The target is the YopX protein domain-containing protein from Nitunavirus.

Target sequence: MIPIRVWDQQNHMMHYLSDDPVALTVTISDDSWFLGHGHYGLVTDYNSGALMLGTDQFDTGDRELTKGDRIYANDIVLQEEQAPGNPTGILKIVGIVKMLDGAWVIDTGSEAVPLFSETATNTILGDVFTTPYLTEALGCERQQKYS

Starting minibinder sequence: MKKFELNDGSELVFNEEGRFVFYYKVTDEDGYLLPLAEMDEDGNLWYVNEELADSLSDEELKEVEKALSDALEVYAVVQ

This is the structural model for those sequences.
């Protein structure tokens, strides 16, 4: 099954198809899509919502569990890695998950860093729809650099 | 000073003293949002309106703390 979630702008709600795979359906055509529920029809569509693919990577911030939540496109992710040659230094980046040139990356606004890393951990902080304030925080310094 | 708006009408404000202030979605008589909590650059949180905090559920208070912590983390990383 392809992991999919849909943002429903009208109801400020994220729909995960994995949570209700029997009642929720996505219909996709070349230039449109819609999310349906059972016999009642339209929940949202390409005009009023956003369709997002899930990645093959998961939140790794809590190692006491077997696995964390799946990372989706448009998630805001903190990636942490021990600095090479400095055992007390932690390299941190934060950015928005997107597909670039066939690979999942974290887009920091100034660079694209691979989402998958054997030496780093990823933590989901939020996403561009449910936590827009985090997206605004990401852009504070970078927007000034280009003006 | 930078303001960040949440979907529910609450606001996070980064002040000139280096702290994030959470303004709860309820307004006073003059239409200003009520300040609820502050978090300093070290992640220490305290409630500046204890009456309001006592009226909120544990889940709502956890959401307030998470919003402050995540905003601080993002802001610190991008500096």
């Amino acid at each position: 099954m392809i992991p999919i979630r849909v943002w429903d702008q009208q109801n400020h709600m994220m729909h995960y198809l994995s949570d209700d795979p029997v009642a929720l359906t996505v219909t996709i055509s070349d230039d449109s899509w819609f999310l349906g529920h059972g016999h009642y029809g339209l929940v949202t569509d390409y005009n009023s919502g956003a369709l997002m693919l899930g990645t093959d990577q998961f939140d790794t911030g809590d190692r006491e569990l077997t696995k964390g939540d799946r990372i989706y496109a448009n998630d805001i992710v903190l990636q942490e890695e021990q600095a090479p040659g400095n055992p007390t230094g932690i390299l941190k980046i934060v950015g928005i998950v997107k597909m670039l040139d066939g690979a999942w990356v974290i887009d920091t606004g100034s660079e694209a860093v691979p989402l998958f890393s054997e030496t780093a951990t990823n933590t989901i902080l939020g996403d561009v729809f449910t936590t827009p304030y985090l997206t605004e925080a990401l852009g504070c310094e970078r927007q000034q650099k280009y003006s | 000073m930078k303001k960040f708006e949440l979907n529910d009408g609450s606001e996070l404000v980064f002040n000139e003293e280096g702290r994030f202030v959470f303004y709860y979605k309820v307004t006073d008589e003059d239409g200003y949002l009520l300040p609820l909590a502050e978090m300093d650059e070290d992640g220490n949180l305290w409630y500046v309106n204890e009456e309001l905090a006592d009226s909120l559920s544990d889940e709502e208070l956890k959401e307030v703390e998470k919003a402050l912590s995540d905003a601080l983390e993002v802001y610190a990383v991008v500096q």

The structures and binding effects described here, however plausible, were computed rather than measured.

## Mutant 1: K2R/D70A

K2, on the binder's first strand, rested against the target's C140, while D70, on its second helix, lay against the target's L125 and L134. The prediction for K2R/D70A was a regression from the parent sequence, here the starting design.

A70 kept the same partners, but R2 only grazed the target's E136, and the binder's F4, A67 and V74 lost contacts. That wider loosening may explain the drop. Neither swap was kept.

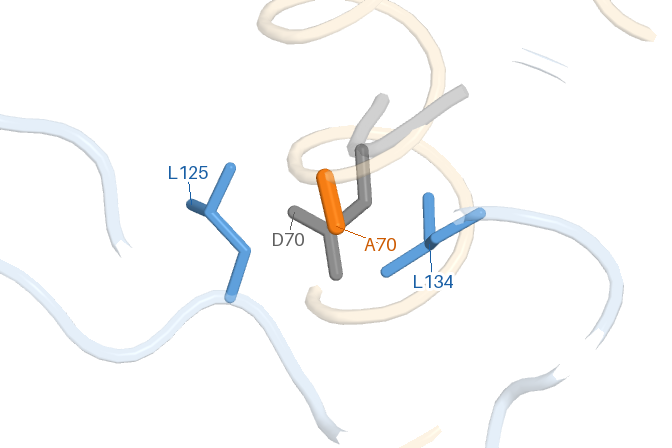
D70A, with the old side chain in gray, the new one in orange, and the target's L125 and L134 in blue. The close-ups each come from a single predicted structure, whose polar contacts are dashed; the text goes by what most predictions agree on, which may be fewer bonds.

## Mutant 2: K2Y/N7M

The binder's K2 touched the target's C140. N7, in a binder loop, nestled against the target's H12 and P132 and hydrogen-bonded to its F129 backbone. Relative to the parent sequence, K2Y/N7M was predicted to be highly detrimental.

Y2 still reached C140, but M7 traded asparagine's contacts for the target's T130, and the binder's A67 and V74 again lost packing. Methionine's side chain cannot donate a hydrogen bond, a plausible cost for this discarded pair.

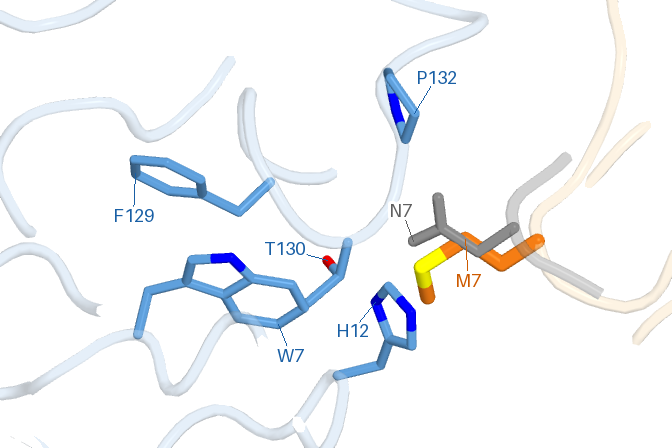
N7M beside the target's W7, H12, F129, T130 and P132.

## Mutant 3: K2F/E73I

Here K2, next to the target's C140, changed along with E73, a second-helix residue that leaned on the target's L78 and formed a salt bridge with its K92. For modelled binding, K2F/E73I was detrimental, and the parent sequence stood.

F2 met the target's C140 and Q143. I73 kept L78 without the salt bridge, and the binder's K66 ended up near the target's similarly charged R63. The contacts did not single out a culprit.

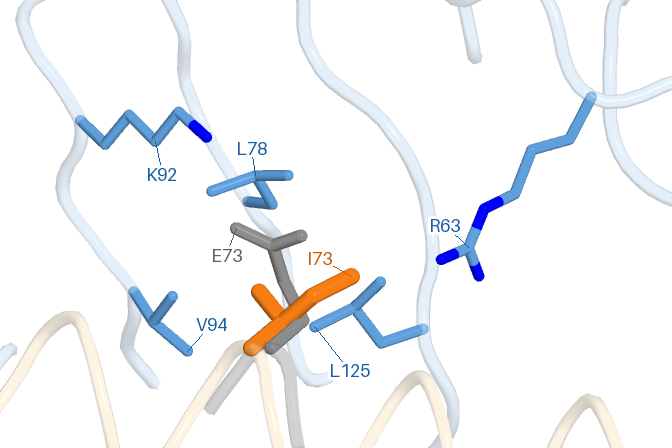
E73I with the target's R63, L78, K92, V94 and L125.

## Mutant 4: N7T/Q79R

N7 linked the binder's loop to the target's H12, F129 and P132, whereas the terminal Q79 only brushed the target's E141. If I had to sum up the prediction for N7T/Q79R in a word, it'd be worse.

T7 retained just a faint touch on H12, and R79 skimmed the target's E141 and K145. Threonine is polar, but may be too short to make asparagine's bond to the target backbone. Both swaps were dropped.

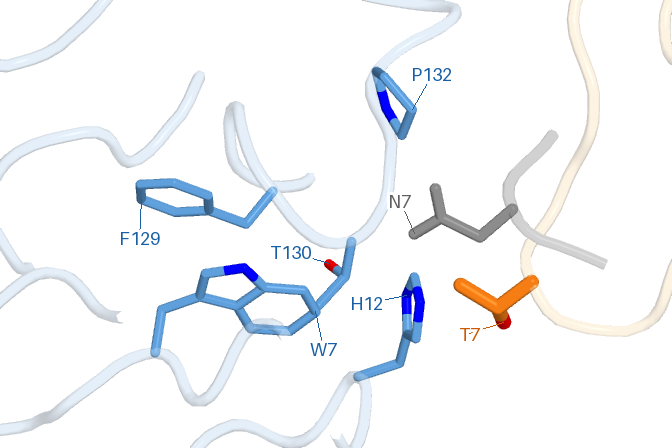
N7T near the target's W7, H12, F129, T130 and P132.

## Mutant 5: L12Q/K66Q

L12, on the binder's second strand, pressed against the target's Y133, and K66, on the second helix, hydrogen-bonded to the target's L125 backbone. L12Q/K66Q came out as a computed step back from the parent sequence, which stayed.

Q12 had no lasting contact, and Q66 hardly reached the target's R63. The binder's V13 took up contact with Y133, while its F4 shifted and its N7 lost the backbone bond. Removing a hydrophobic neighbor of the tyrosine may have unsettled this region.

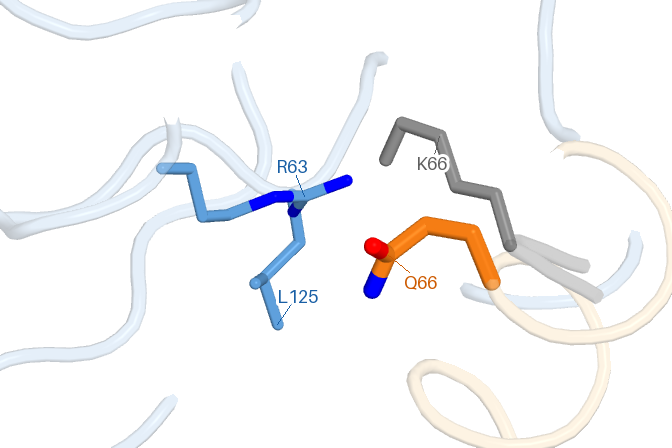
K66Q with the target's R63 and L125.

## Mutant 6: L6Q/K66R

The binder's first-strand L6 also sat against the target's Y133, while K66 bonded to the target's L125 backbone. L6Q/K66R was expected to hurt binding relative to the parent sequence and was set aside.

Q6 still met Y133, and R66 gave up the hydrogen bond to lie along the target's L65. A polar amide probably suits the aromatic ring less well than leucine, though the swaps were not separated.

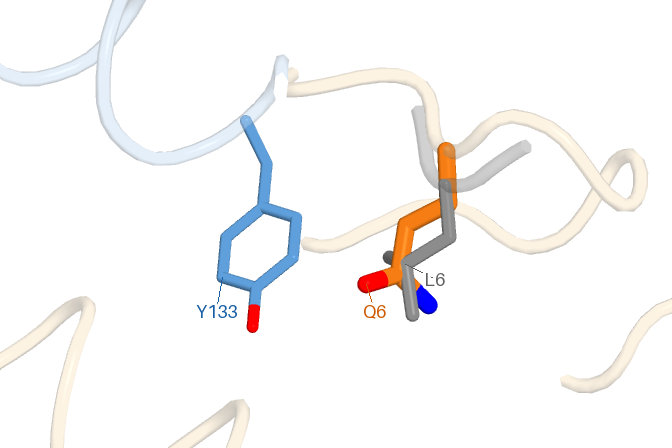
L6Q next to the target's Y133.

## Mutant 7: V77I/Q79L

Late in the binder's second helix, V77 covered the target's strand residues K92, I93 and V94, and nearby Q79 grazed the target's E141. For predicted binding, V77I/Q79L was unfavorable.

I77 no longer touched I93, and L79 found no stable partner. The larger isoleucine may have fitted the strand less neatly, while leucine added hydrophobic surface without covering any target. Neither was retained.

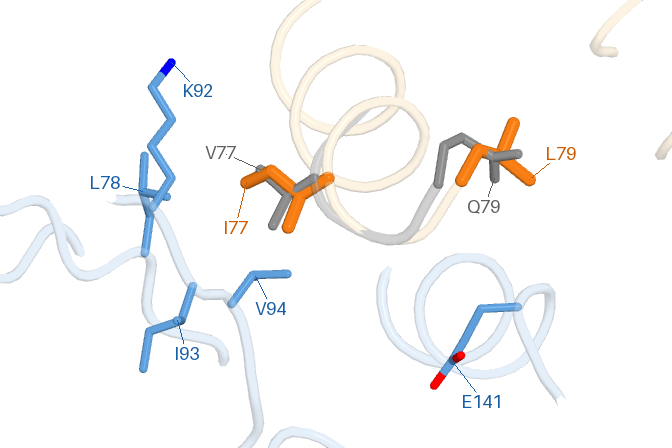
V77I and Q79L with the target's L78, K92, I93, V94 and E141.

## Mutant 8: N7Y/K66A

Both original binder residues hydrogen-bonded to the target's backbone, N7 at F129 and K66 at L125. In a word, the forecast for N7Y/K66A was worse.

Y7 leaned only on the target's H12, and A66 scarcely reached the target's R63 and L65. Backbone bonds demand precise geometry, which a bulky tyrosine probably missed and alanine's side chain cannot offer. The parent sequence was unchanged.

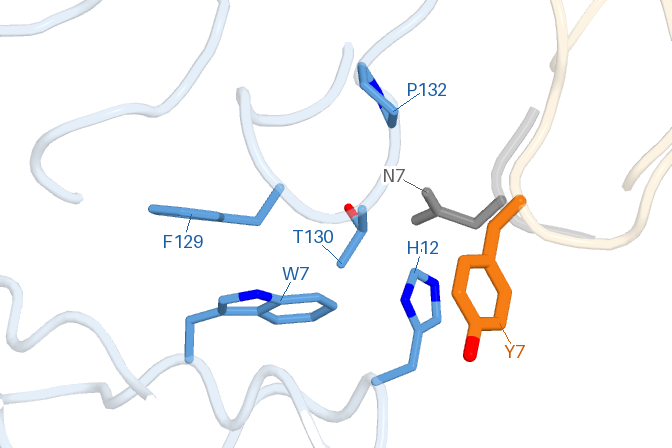
N7Y among the target's W7, H12, F129, T130 and P132.

## Mutant 9: K2R/D70N

This mutant revisited the binder's K2, by the target's C140, and D70, by the target's L125 and L134. The computed result for K2R/D70N was essentially no change from the parent sequence, which was kept.

N70 preserved its packing and added a hydrogen bond to the L125 backbone, while R2 made only glancing contacts. Since mutant 1 shared K2R, asparagine appeared to suit position 70 better than alanine, perhaps through its size and polarity.

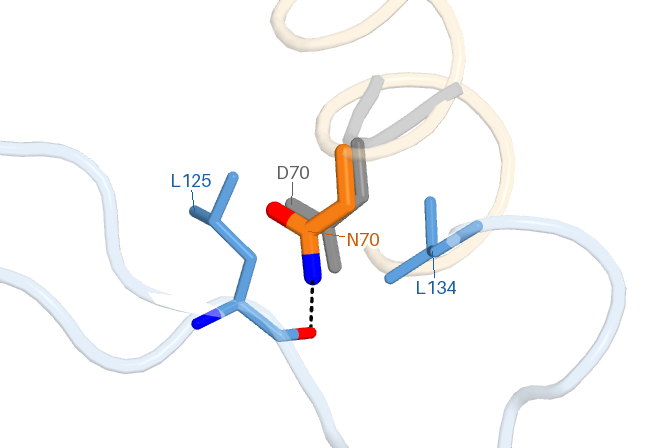
D70N alongside the target's L125 and L134.

## Mutant 10: L6M/V78I

The binder's L6 touched the target's Y133, and V78, closing the second helix, touched the target's L138. By prediction, L6M/V78I was roughly neutral relative to the parent sequence.

M6 and I78 kept those partners, suggesting that both sites could accommodate a similar hydrophobic side chain. The swaps were not carried forward.

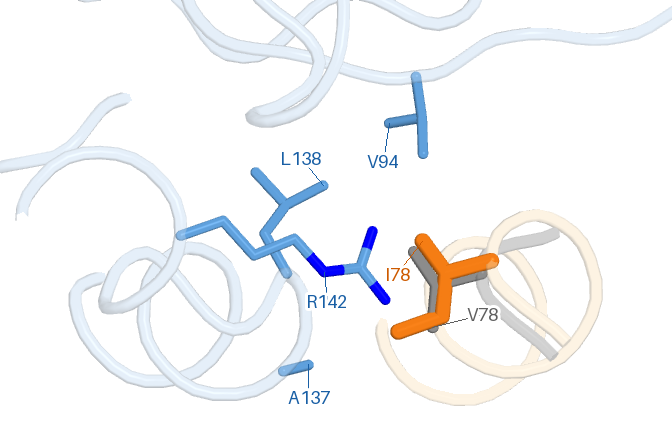
V78I with the target's V94, A137, L138 and R142.

## Mutant 11: K66R/A71M

On the binder's second helix, K66 bonded to the target's L125 backbone, and little A71 only just reached the target's L134. For modelled binding, K66R/A71M was beneficial, and it became the parent sequence.

M71 stretched across to Y133 and A137 on the target's helix, while R66 lost the bond and merely brushed the target's L65. Methionine filling spare hydrophobic space is the likeliest explanation, although A71M was never tested alone.

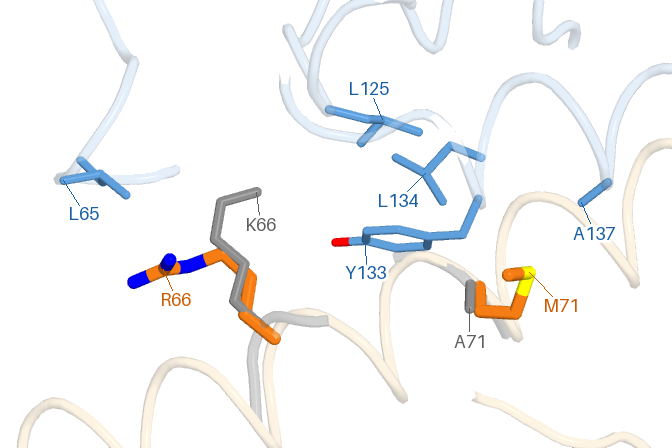
A71M and K66R with the target's L65, L125, Y133, L134 and A137.

## Mutant 12: L6G/V78I

In the new parent sequence, L6 still lay against the target's Y133 and V78 against the target's L138. Summed up briefly, the prediction for L6G/V78I was much worse, and it was discarded.

G6 lost Y133, I78 moved to the target's A137 and E141, and the binder's V74 slipped off the target's helix. V78I had been tolerated alongside L6M, so suspicion fell on glycine, which has no side chain to bury and tends to destabilize strands.

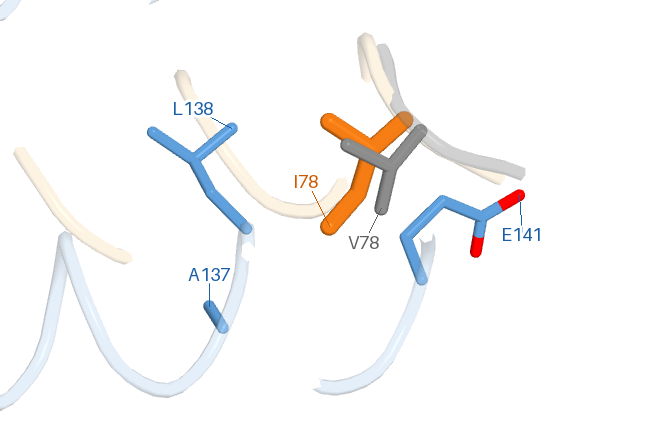
V78I near the target's A137, L138 and E141.

## Mutant 13: R19D/L45I

R19 and L45, on the binder's third and fifth strands, had no persistent contact with the target. R19D/L45I registered as a large predicted regression, leaving the parent sequence in place.

Neither new residue engaged the target, so contacts do not explain this result. The charge reversal or altered branching might have disturbed the binder's own fold.

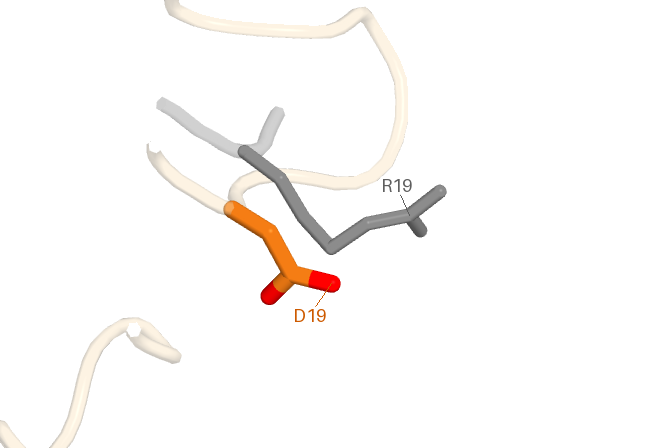
R19D, with no target residue close enough to be drawn.

## Mutant 14: L6F/A67E

L6 on the binder's first strand and A67 on its second helix both met the target's Y133. Compared with the parent sequence, L6F/A67E was expected to be very damaging to binding.

F6 held on to Y133, but E67 hardly did, and the binder's F4 lost it. The binder's N7 left the target's H12 and switched its backbone bond from F129 to T130. Extra bulk and charge may have crowded the tyrosine. Both swaps were rejected.

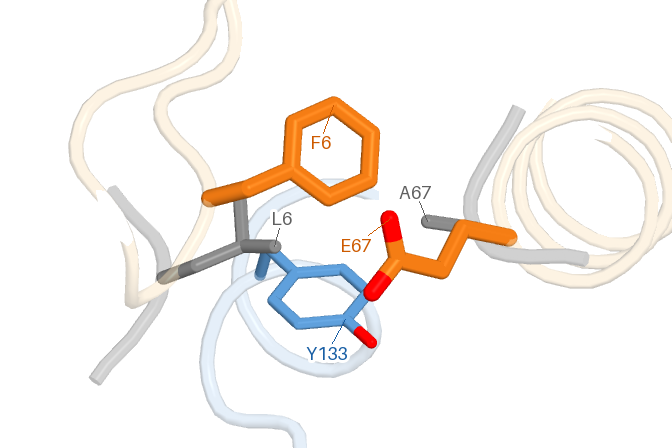
L6F and A67E around the target's Y133.

## Mutant 15: E5K/E73I

The binder's first-strand E5 skimmed the target's P132 and Y133, while E73 touched the target's L78 and paired with its K92. For computed binding, E5K/E73I was beneficial, and both swaps joined K66R/A71M in the parent sequence.

K5 added a light touch on the target's E136, and I73 kept L78 but lost the salt bridge. A positive charge near acidic E136 may have helped, and isoleucine is a natural partner for leucine. E73I had also appeared in the poorer mutant 3, so its own contribution remained unclear.

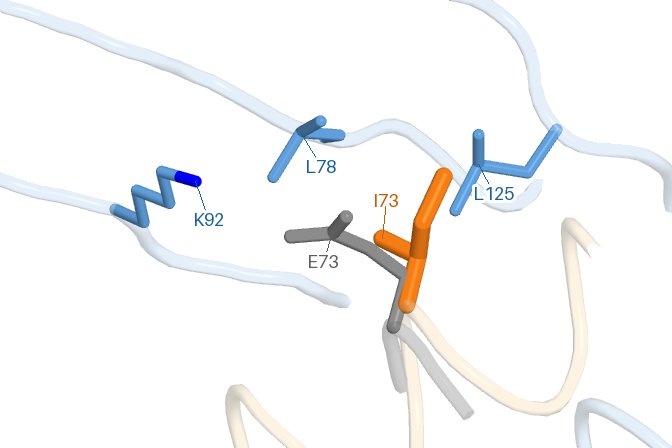
E73I beside the target's L78, K92 and L125.

## Mutant 16: K5A/L12N

The binder's new K5 lightly touched the target's P132, Y133 and E136, and L12 sat firmly against Y133. My short summary of the prediction for K5A/L12N would be far worse.

A5 no longer reached E136, N12 only grazed Y133, and the binder's N7 lost its packing and hydrogen bond. As in mutant 5, a polar residue at position 12 coincided with a loosened loop, hinting that leucine supports it. Neither swap survived.

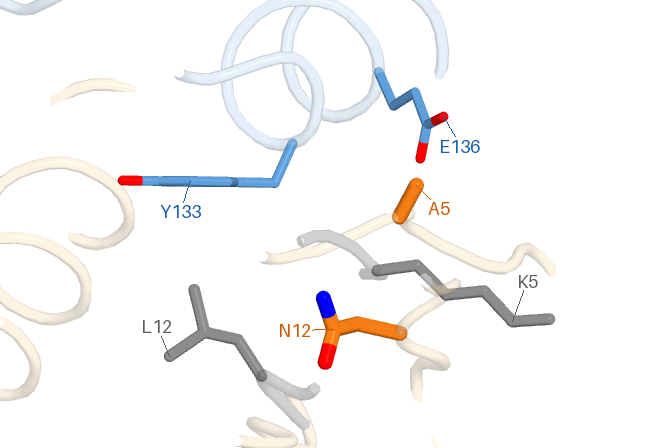
K5A and L12N with the target's Y133 and E136.

## Mutant 17: F4Q/V77I

F4, on the binder's first strand, spanned the target's Y133, E136, A137 and C140, while V77 covered the target's K92, I93 and V94. F4Q/V77I was modelled as a steep decline from the parent sequence and was dropped.

I77 kept valine's partners this time, but Q4 retained only Y133. Losing the broad aromatic surface along the target's helix was probably the main cost, though V77I may have contributed.

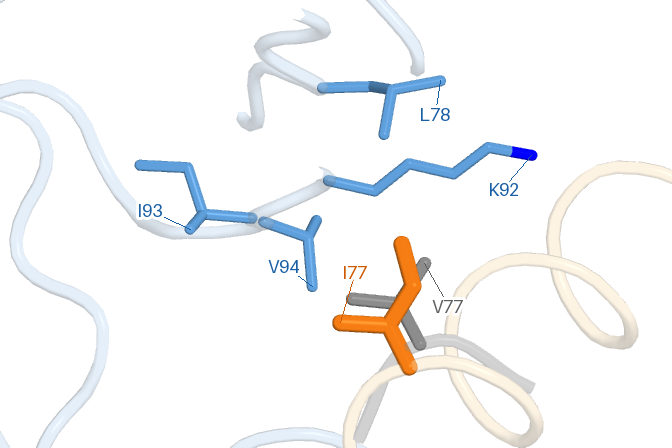
V77I against the target's L78, K92, I93 and V94.

## Mutant 18: A67T/D70N

The binder's A67 abutted the target's Y133. D70 lay against the target's L125 and L134 and by now formed a salt bridge with its R63. A67T/D70N was predicted to be detrimental relative to the parent sequence, which stood.

T67 still touched Y133, and N70 kept its packing while hydrogen-bonding to R63 and the L125 backbone. The binder's F4 and N7 shifted as in mutant 14, suggesting limited room at position 67, although the lost salt bridge could also have mattered.

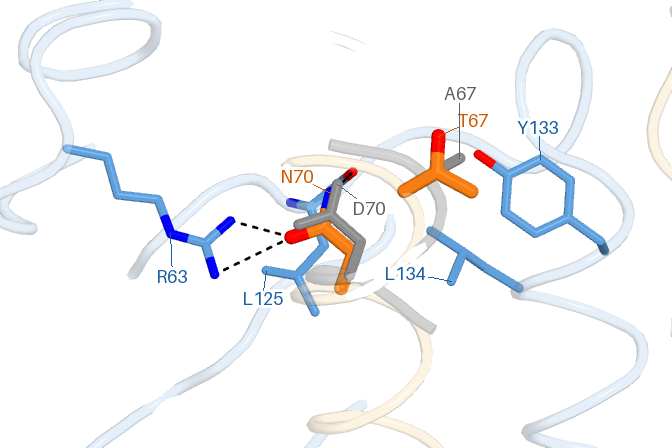
D70N and A67T with the target's R63, L125, Y133 and L134.

## What the predictions favor

The best design was mutant 15, carrying E5K/K66R/A71M/E73I. It was predicted to be far better than the start, with a confidently modelled interface.

Final sequence: MKKFKLNDGSELVFNEEGRFVFYYKVTDEDGYLLPLAEMDEDGNLWYVNEELADSLSDEELKEVERALSDMLIVYAVVQ

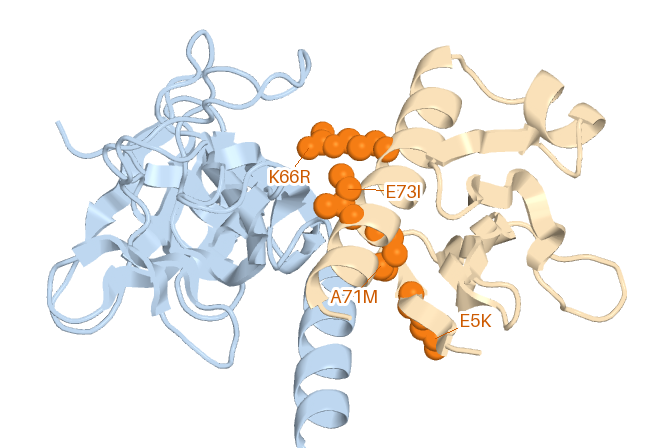
The final complex, with the target in pale blue, the binder in pale orange, and side chains that differ from the start as orange spheres.

The predictions favor hydrophobic cover for the target's helix around Y133. On the binder, that means aromatic F4, leucine or methionine at 6, leucine at 12, a small alanine at 67 and methionine at 71. The binder's V74 and V78 extend this cover to the target's L138, while I73 and V77 meet the target's strands at L78 and K92 to V94.

Among the binder's polar positions, the models prefer asparagine at 7 for its bond to the target's F129 backbone, and aspartate at 70 near the target's R63, with asparagine tolerated there in one pairing. Lysine at 5 and arginine at 66 arrived in successful pairs, so their separate worth is uncertain.

The changes to avoid, judging from paired swaps, are replacing N7, putting polar residues at 4, 6 or 12, using glycine or phenylalanine at 6, and enlarging 67 or 77. Even positions away from the target, such as the binder's 19 and 45, call for care.